The target is a BON domain-containing protein from Micrococcales.

Target sequence, possibly a single domain: MLNETYEIVIRGTLSPAVLGAFPGFDVTEVEDGFTHLVGTVPDQARLHGLLDTVASLNIELVSVNPRSPDATRTDQHQSTRREET

Starting antibody Fv, with heavy (H:) and light (L:) chains each numbered sequentially: VH: DVQLQESGPSLVKPSQTLSLTCSVTGDSVTNNHNSWIRKFPGNRLEYMGFVRGSGRPRYNPSLKSRISITRDTSKNQYYLDLNSVTTEDTATYYCANNGLKYWGQGTLVTVSA VL: DIVLTQSPATLSVTPGNSVSLSCRASQSVESLLHWYQQKSHESPRLLIKYAELRESGIPSRFSGSGSGTDFTLSINSVETEDFGMYFCQQFYKQPPTFGGGTKLEIK

Modelled complex:
């Protein structure tokens, strides 16, 4: 199994006690009533355990997505200061 | 180990563009929100904005159309451009990521005629 | 923007004594408040996340408390390396904002 970085989005915010139960995850953004957490898990069993914790606490889960530097997320060259003139 | 390092000029003239680079090692710029923060004389900190791993930025409204934050995934770098600077933009500029857990050492930029 | 007001602006303490630093928000930030230490010529150092969770490697003499609008950073038995600036910062509403800081200095 390989370590993977995931983004978890929930509705609302989490208390410090709940955030302490998500080791390896930290809030990266709070936007329009949603909280984005990013972290790394060593395997799918740990990921499933975290998702079970979310469910057991009645936290509204919005999405779970792996974060990888694959081609669908490869950024276009958008540097205005990087334009060659 | 995650490390961030700012680079760029230390002196910029008024009306010019301040351009800084943050070089990241130990993690990918795609994994985190990549932020710029500045500290003015007198110890006031201002969160300038960030660029998501996707390349989508979010800026402090106080900087509106003057600011651009971009990144280059192949170089594992992200950038600050601040246009039309004045002496009020003199500050120590920091790059930081991962919820402001990791910080660069900071670079003093002086805006002076 | 959410204004964070830190008090006192300067706090003089003899090493070995305990202190509390206040951060008050202009509106609720729930628990999305962090505390940073910054010594002269250094970058800020994250101390406390989410009002009360100590960052890895931070000595146990540092603790945080509060929620909503009123937050406290406590330093039990201040040591000489603790002198410097302390900032609170909220992540609850864009843009993130910092307090004006408290300078902790030797009495």
């Amino acid at each position: 199994m390989l370590n993977e970085t995931y983004e978890i989005v929930i509705r609302g915010t989490l208390s410090p006690a709940v955030l302490g139960a998500f080791p390896g995850f930290d809030v990266t953004e709070v936007e329009d009533g949603f909280t984005h957490l990013v972290g790394t898990v060593p395997d799918q069993a740990r990921l499933h355990g975290l998702l079970d914790t979310v469910a057991s606490l009645n936290i509204e889960l919005v999405s779970v997505n792996p974060r990888s530097p694959d081609a669908t997320r490869t950024d276009q060259h958008q540097s205005t200061r990087r334009e060659e003139t | 180990d995650v490390q961030l390092q700012e680079s760029g000029p230390s002196l910029v003239k008024p009306s010019q563009t301040l351009s800084l680079t943050c070089s990241v090692t130990g993690d990918s710029v795609t994994n985190n929100h990549n932020s710029w923060i500045r500290k003015f004389p007198g110890n006031r900190l201002e969160y300038m904005g960030f660029v998501r791993g996707s390349g989508r930025p979010r800026y402090n409204p106080s900087l509106k159309s003057r600011i651009s934050i971009t990144r280059d995934t192949s170089k594992n770098q992200y950038y600050l451009d601040l246009n039309s600077v004045t002496t009020e933009d003199t500050a120590t500029y920091y790059c930081a990521n991962n919820g402001l857990k990791y910080w660069g050492q900071g670079t003093l930029v002086t805006v002076s005629a | 923007d959410i204004v964070l007001t830190q008090s006192p602006a300067t706090l003089s303490v003899t090493p070995g004594n305990s202190v509390s630093l206040s951060c008050r928000a202009s509106q609720s930030v729930e628990s999305l408040l962090h505390w940073y230490q910054q010594k002269s010529h250094e970058s800020p150092r994250l101390l406390i996340k989410y009002a009360e969770l100590r960052e890895s490697g931070i000595p146990s003499r540092f603790s945080g408390s509060g929620s909503g609008t009123d937050f406290t950073l406590s330093i039990n038995s201040v040591e000489t390396e603790d002198f410097g600036m302390y900032f609170c910062q909220q992540f609850y509403k864009q843009p993130p904002t910092f307090g004006g800081g408290t300078k902790l200095e030797i009495k």

All structures and binding outcomes described here are computed, and none is measured.

In the first trial, predicted affinity after L:Leu53→Ile stands below that of the incumbent, the best design so far. The CDR-L2 leucine rests against Pro16 and Leu19 in a target helix, whereas the mutant cannot be placed reliably. Isoleucine is equally hydrophobic but branches nearer the backbone, so shape probably matters here.

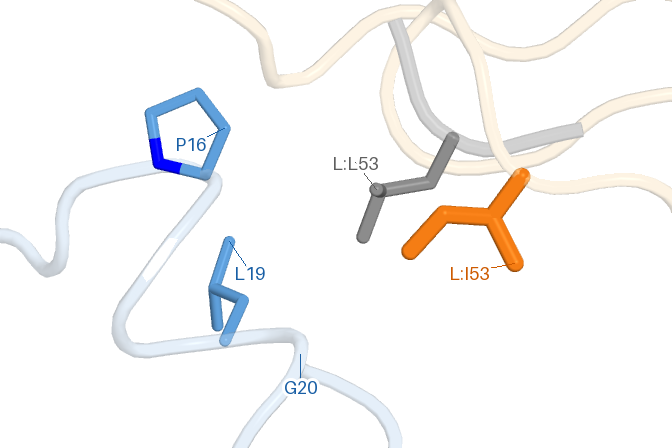
L:Leu53→Ile near Pro16, Leu19 and Gly20, with the old side chain gray, the new one orange and target residues blue. Each close-up shows one of several predicted models, with close polar atoms joined by dashes; only those that persist from model to model count as bonds in the text.

With L:Phe91→Trp, the complex is predicted to form far less readily. The CDR-L3 phenylalanine only grazes target Val27 and Val30, and tryptophan yields no dependable model of the complex. The larger indole may not fit the space available.

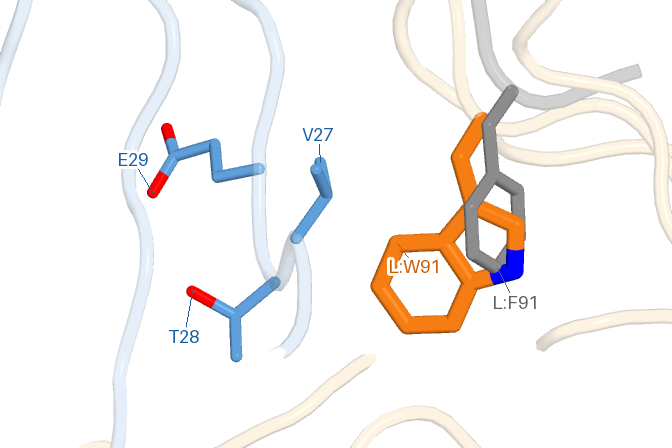
L:Phe91→Trp with target Val27, Thr28 and Glu29.

H:Arg52→Leu is a major setback for modelled binding. This CDR-H2 arginine forms salt bridges with Glu29 and Glu31, neighbouring acids on a target strand. Leucine can pair with neither, which may be why no convincing binding mode emerges.

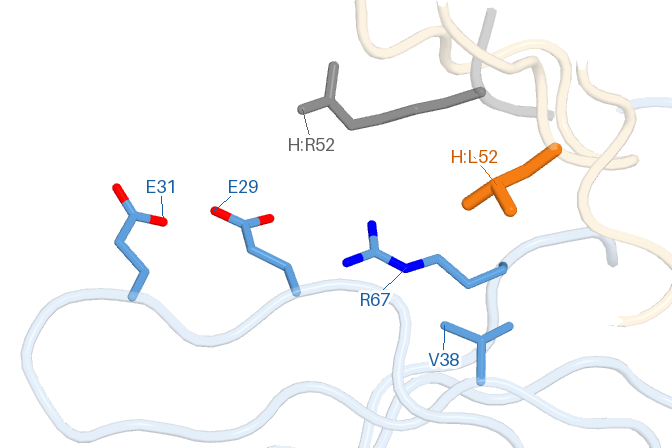
H:Arg52→Leu with target Glu29, Glu31, Val38 and Arg67.

H:Arg52→Pro is expected to make the binder hold the target much less tightly. The arginine's partners, Glu29 and Glu31, again lose their counter-charge, and the placement is again uncertain. Proline also constrains the backbone, but the lost charge is the simpler explanation for both results.

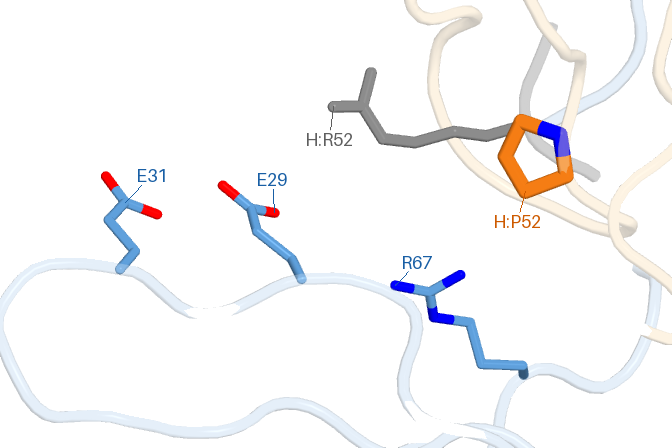
H:Arg52→Pro with target Glu29, Glu31 and Arg67.

Following H:Gly99→Ala, computed affinity increases. The CDR-H3 glycine has no lasting contact, while alanine brushes target Asp26 and Val27 as the binder repositions. The methyl group may fill a small gap or steady the loop. This variant becomes the incumbent.

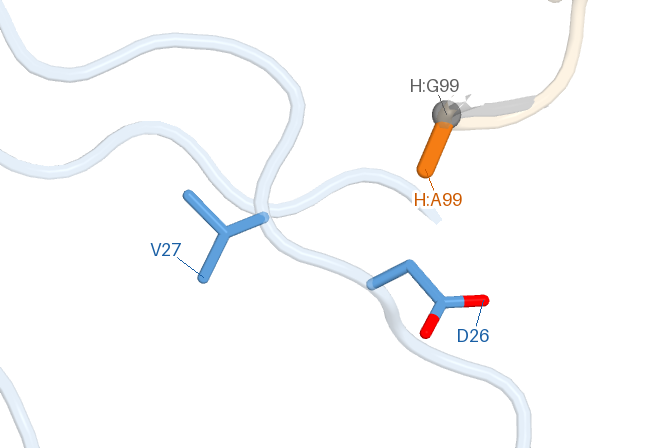
H:Gly99→Ala with target Asp26 and Val27.

For L:Tyr50→Leu, the prediction flags a large affinity loss. The CDR-L2 tyrosine lies against target Leu19 and Val27 and hydrogen-bonds to Asp26 and the Val27 backbone. The leucine variant has no trustworthy placement, suggesting that hydrophobicity alone cannot replace a ring bearing a hydroxyl.

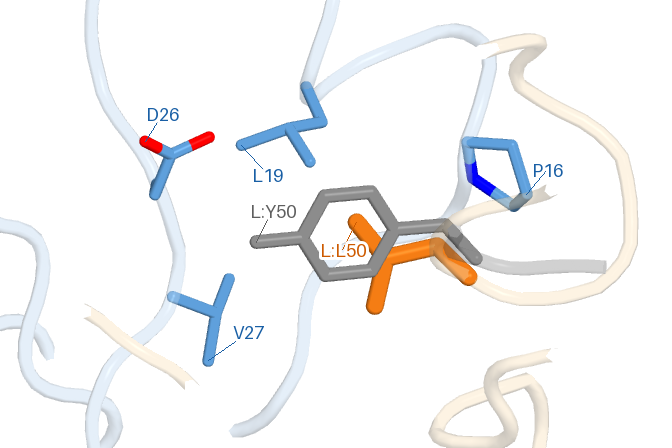
L:Tyr50→Leu with target Pro16, Leu19, Asp26 and Val27.

Predicted affinity after H:Arg52→Gln + H:Arg56→Lys falls below the incumbent's. Salt bridges to target Glu29 and Glu31 give way to glancing glutamine contacts with Glu29 and Arg67. The binder moves, and H:His33 loses its hydrogen bond to Glu29. Neither residue at H:56 engages the target steadily, so the lost charge at H:52 is the likelier cause, although it is not isolated.

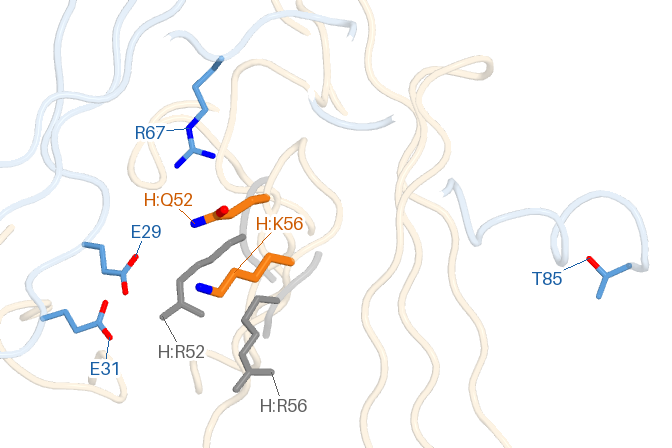
H:Arg52→Gln + H:Arg56→Lys with target Glu29, Glu31, Arg67 and Thr85.

If the binder carries L:Glu30→Tyr, the modelled complex forms less readily. The CDR-L1 glutamate both touches and hydrogen-bonds to Thr13 in a target loop, and tyrosine keeps only the packing. In the altered orientation, L:Tyr92 meets Val30 but H:His33 loses its bond to Glu29. The added packing apparently does not repay the lost polar contacts.

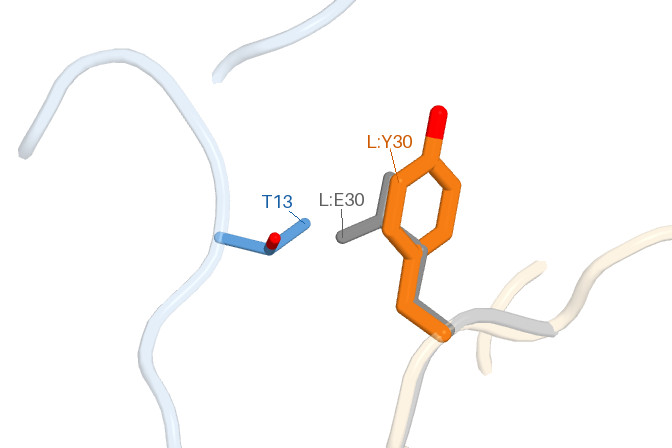
L:Glu30→Tyr with target Thr13, the old binder being overlaid on the new pose.

Introduced into CDR-L1, L:Ser31→Val is a setback for predicted binding. Serine and valine both contact target Pro16, though the binder sits differently afterwards. The contacts do not explain the loss.

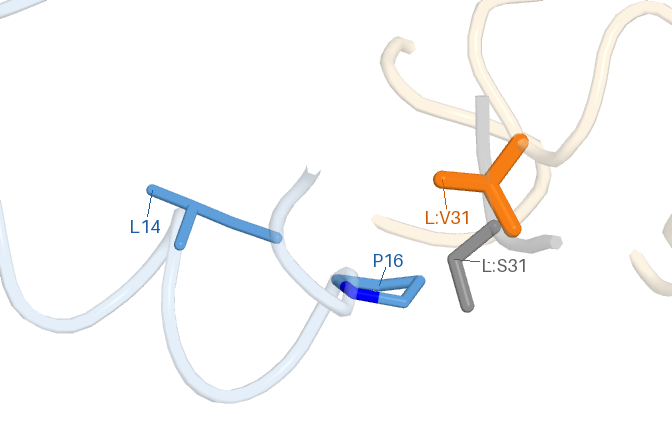
L:Ser31→Val with target Leu14 and Pro16.

L:Leu32→Trp + L:Tyr50→Asn makes the binder cling far less tightly in the model. Beforehand, the leucine touches target Val30, and the tyrosine engages Leu19, Asp26 and Val27. Afterwards, no arrangement is well supported. Removing the tyrosine could suffice, given the earlier leucine result, but crowding by tryptophan may contribute.

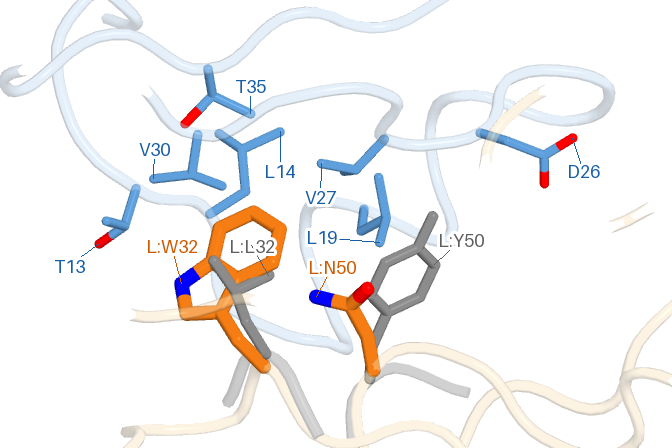
L:Leu32→Trp + L:Tyr50→Asn with target Thr13, Leu14, Leu19, Asp26, Val27, Val30 and Thr35.

Relative to the incumbent, computed affinity following H:Ser28→Asp + H:Gly55→Ile decreases. Neither position, in CDR-H1 and CDR-H2 respectively, contacts the target consistently before or after. As the binder shifts, H:Asn31 meets target Arg67, and H:Arg52 gains a salt bridge to Glu7 but also approaches Arg67. Repulsion between the arginines may outweigh the gains, and the effect cannot be assigned to either mutation.

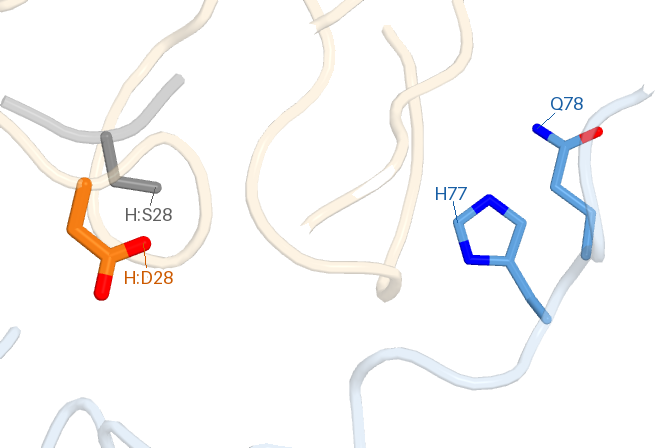
H:Ser28→Asp with target His77 and Gln78.

For H:Arg56→Thr, the prediction suggests little change in affinity. The binder moves, but neither side chain keeps hold of the target. Unlike H:Arg52 in the same loop, this arginine seems dispensable. The incumbent is retained.

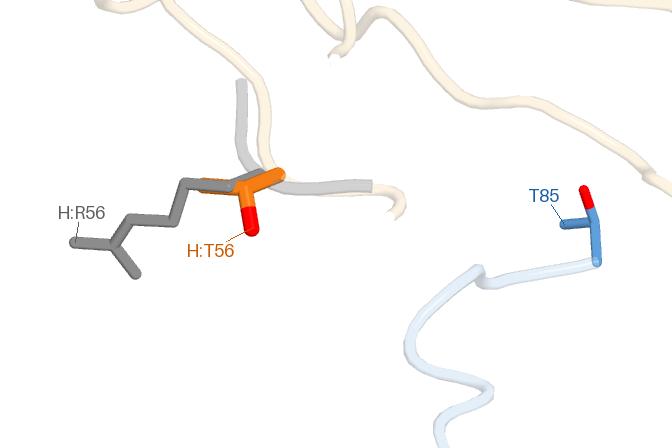
H:Arg56→Thr with target Thr85.

Predicted affinity after H:Gly53→Ser stands about level with the incumbent's. Glycine at this CDR-H2 position has no regular partner, and serine just reaches target Arg67. With the accompanying movement, H:Ala99 settles against Asp26, while H:Asn31 leaves Thr5 and H:His33 loses its bond to Glu29. These changes may roughly cancel, and the serine is not kept.

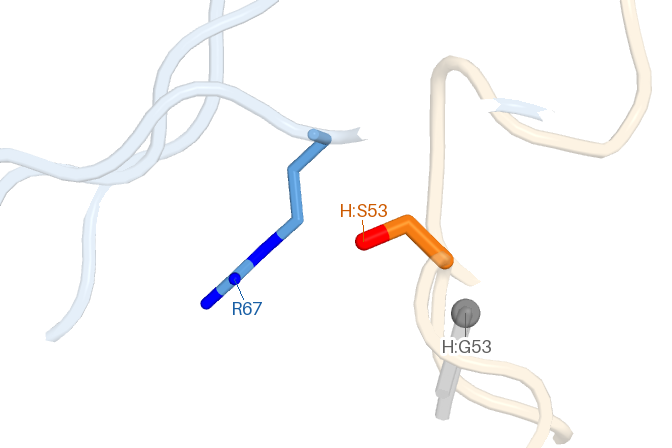
H:Gly53→Ser with target Arg67.

With H:Gly53→Ile, the complex is expected to form more readily. Where glycine offers no stable contact, isoleucine nestles against Thr5, Tyr6, Glu7 and Val38 on the target's strands and Arg67 in a loop, and its backbone hydrogen-bonds to that of Ser68. The binder resettles, with H:Thr30 and H:Asn31 bonding to Arg67 and H:His33 trading its bond to Glu29 for one to Thr28. A larger nonpolar side chain apparently covers a surface that serine cannot, since even polar residues offer carbon atoms for packing. The mutation is carried forward.

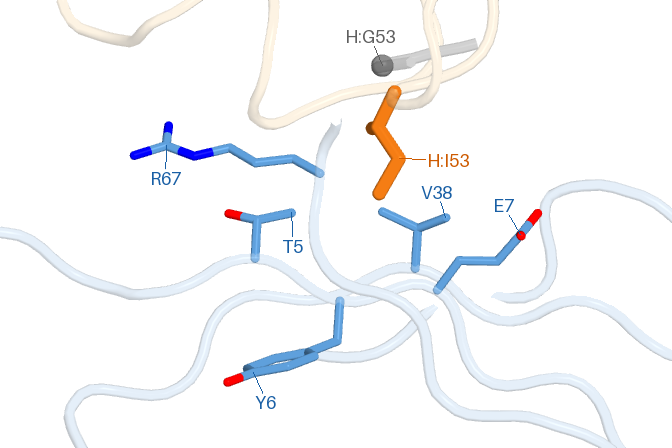
H:Gly53→Ile with target Thr5, Tyr6, Glu7, Val38 and Arg67, the old binder being overlaid on the new pose.

H:His33→Asn + L:Pro96→Asp is an improvement for modelled binding. The smaller asparagine in CDR-H1 preserves histidine's hydrogen bond and packing with target Thr28 but gives up Val38. Neither proline nor aspartate at L:96, in CDR-L3, has a persistent target contact. The binder's position changes, but the contacts reveal neither the source of the gain nor which mutation supplies it. Both enter the incumbent.

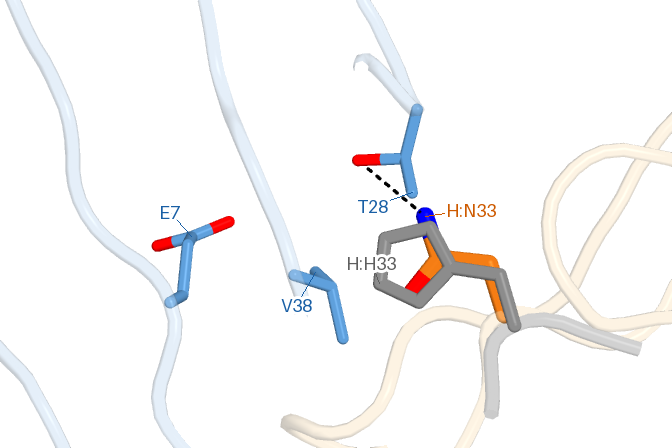
H:His33→Asn with target Glu7, Thr28 and Val38.

L:Phe91→Leu is predicted to tighten the binder's grip. Leucine retains phenylalanine's contact with target Val27, while nearby L:Tyr92 and L:Gln94 gain contacts with Thr13 and Glu29, respectively. Together with the tryptophan result on an earlier background, this suggests that less bulk lets CDR-L3 fit more closely. The leucine is adopted.

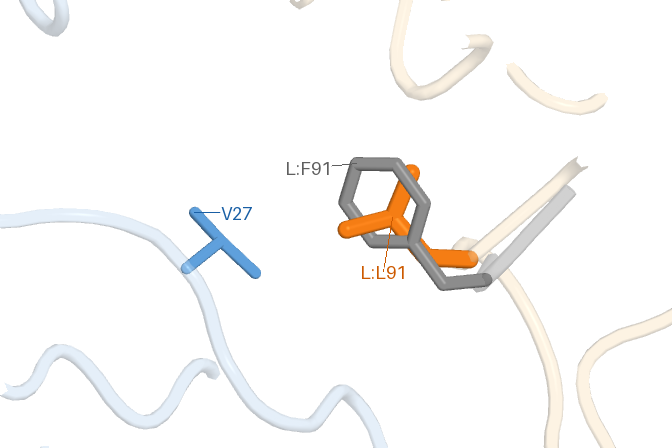
L:Phe91→Leu with target Val27.

Following H:Phe50→His, computed affinity is roughly maintained. Both rings lie against target Glu29 from CDR-H2, and histidine adds a hydrogen bond to it. The binder adjusts, bringing L:Leu32 against Val27 but taking L:Gln94 off Glu29. The new bond may merely offset the lost contact and the cost of shedding water, and phenylalanine stays.

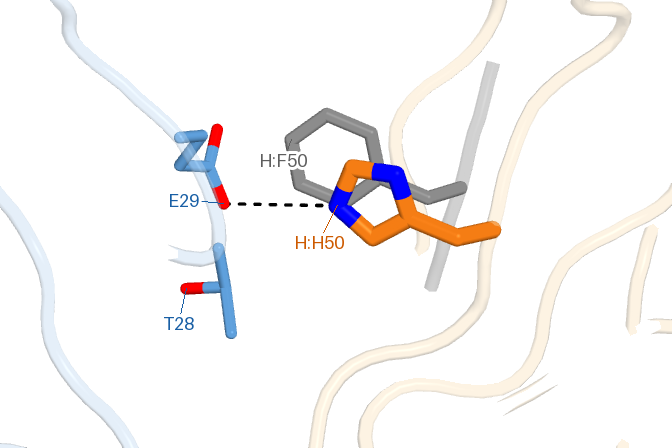
H:Phe50→His with target Thr28 and Glu29.

The best design overall carries H:His33→Asn + H:Gly53→Ile + H:Gly99→Ala + L:Phe91→Leu + L:Pro96→Asp. Its predicted binding is far better than that of the starting design, and its interface is modelled with confidence.

Final sequence: VH: DVQLQESGPSLVKPSQTLSLTCSVTGDSVTNNNNSWIRKFPGNRLEYMGFVRISGRPRYNPSLKSRISITRDTSKNQYYLDLNSVTTEDTATYYCANNALKYWGQGTLVTVSA VL: DIVLTQSPATLSVTPGNSVSLSCRASQSVESLLHWYQQKSHESPRLLIKYAELRESGIPSRFSGSGSGTDFTLSINSVETEDFGMYFCQQLYKQPDTFGGGTKLEIK

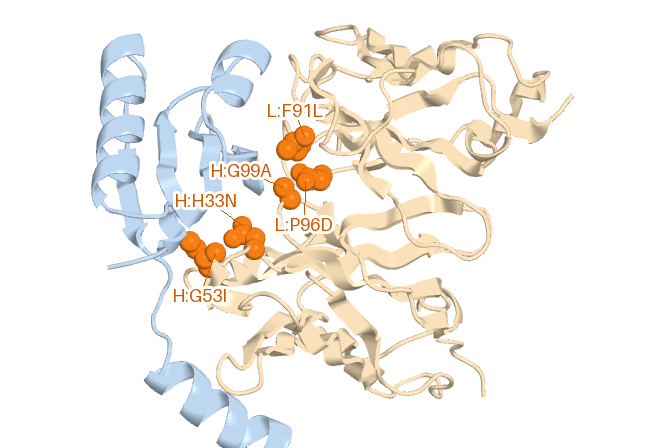
The whole final complex, with the target pale blue, the binder pale orange and side chains that differ from the start shown as orange spheres.

The predictions favor a binder that follows the target's Asp26–Glu31 strand and grips the surface on either side. The acidic residues call for positive partners: H:Arg52 at Glu29, H:Arg58 at Glu29 and Glu31, and L:Lys49 at Asp26, although only the first is tested by mutation. On one flank, Pro16, Leu19 and Val27 suit the ring of L:Tyr50, whose hydrogen bonds tie it to the strand, with leucine preferred to isoleucine at L:53. On the other, the patch around Thr5, Val38 and Arg67 rewards a branched hydrophobic residue at H:53.

Compact side chains are favored near Asp26 and Val27, namely alanine at H:99 and leucine at L:91. Hydrogen-bonding partners serve Thr13 (L:Glu30) and Thr28 (H:Asn33, adopted only together with L:Asp96). The models argue against removing the charge at H:52, replacing L:Tyr50 with a smaller residue, or placing tryptophan at L:91, tyrosine at L:30 or valine at L:31.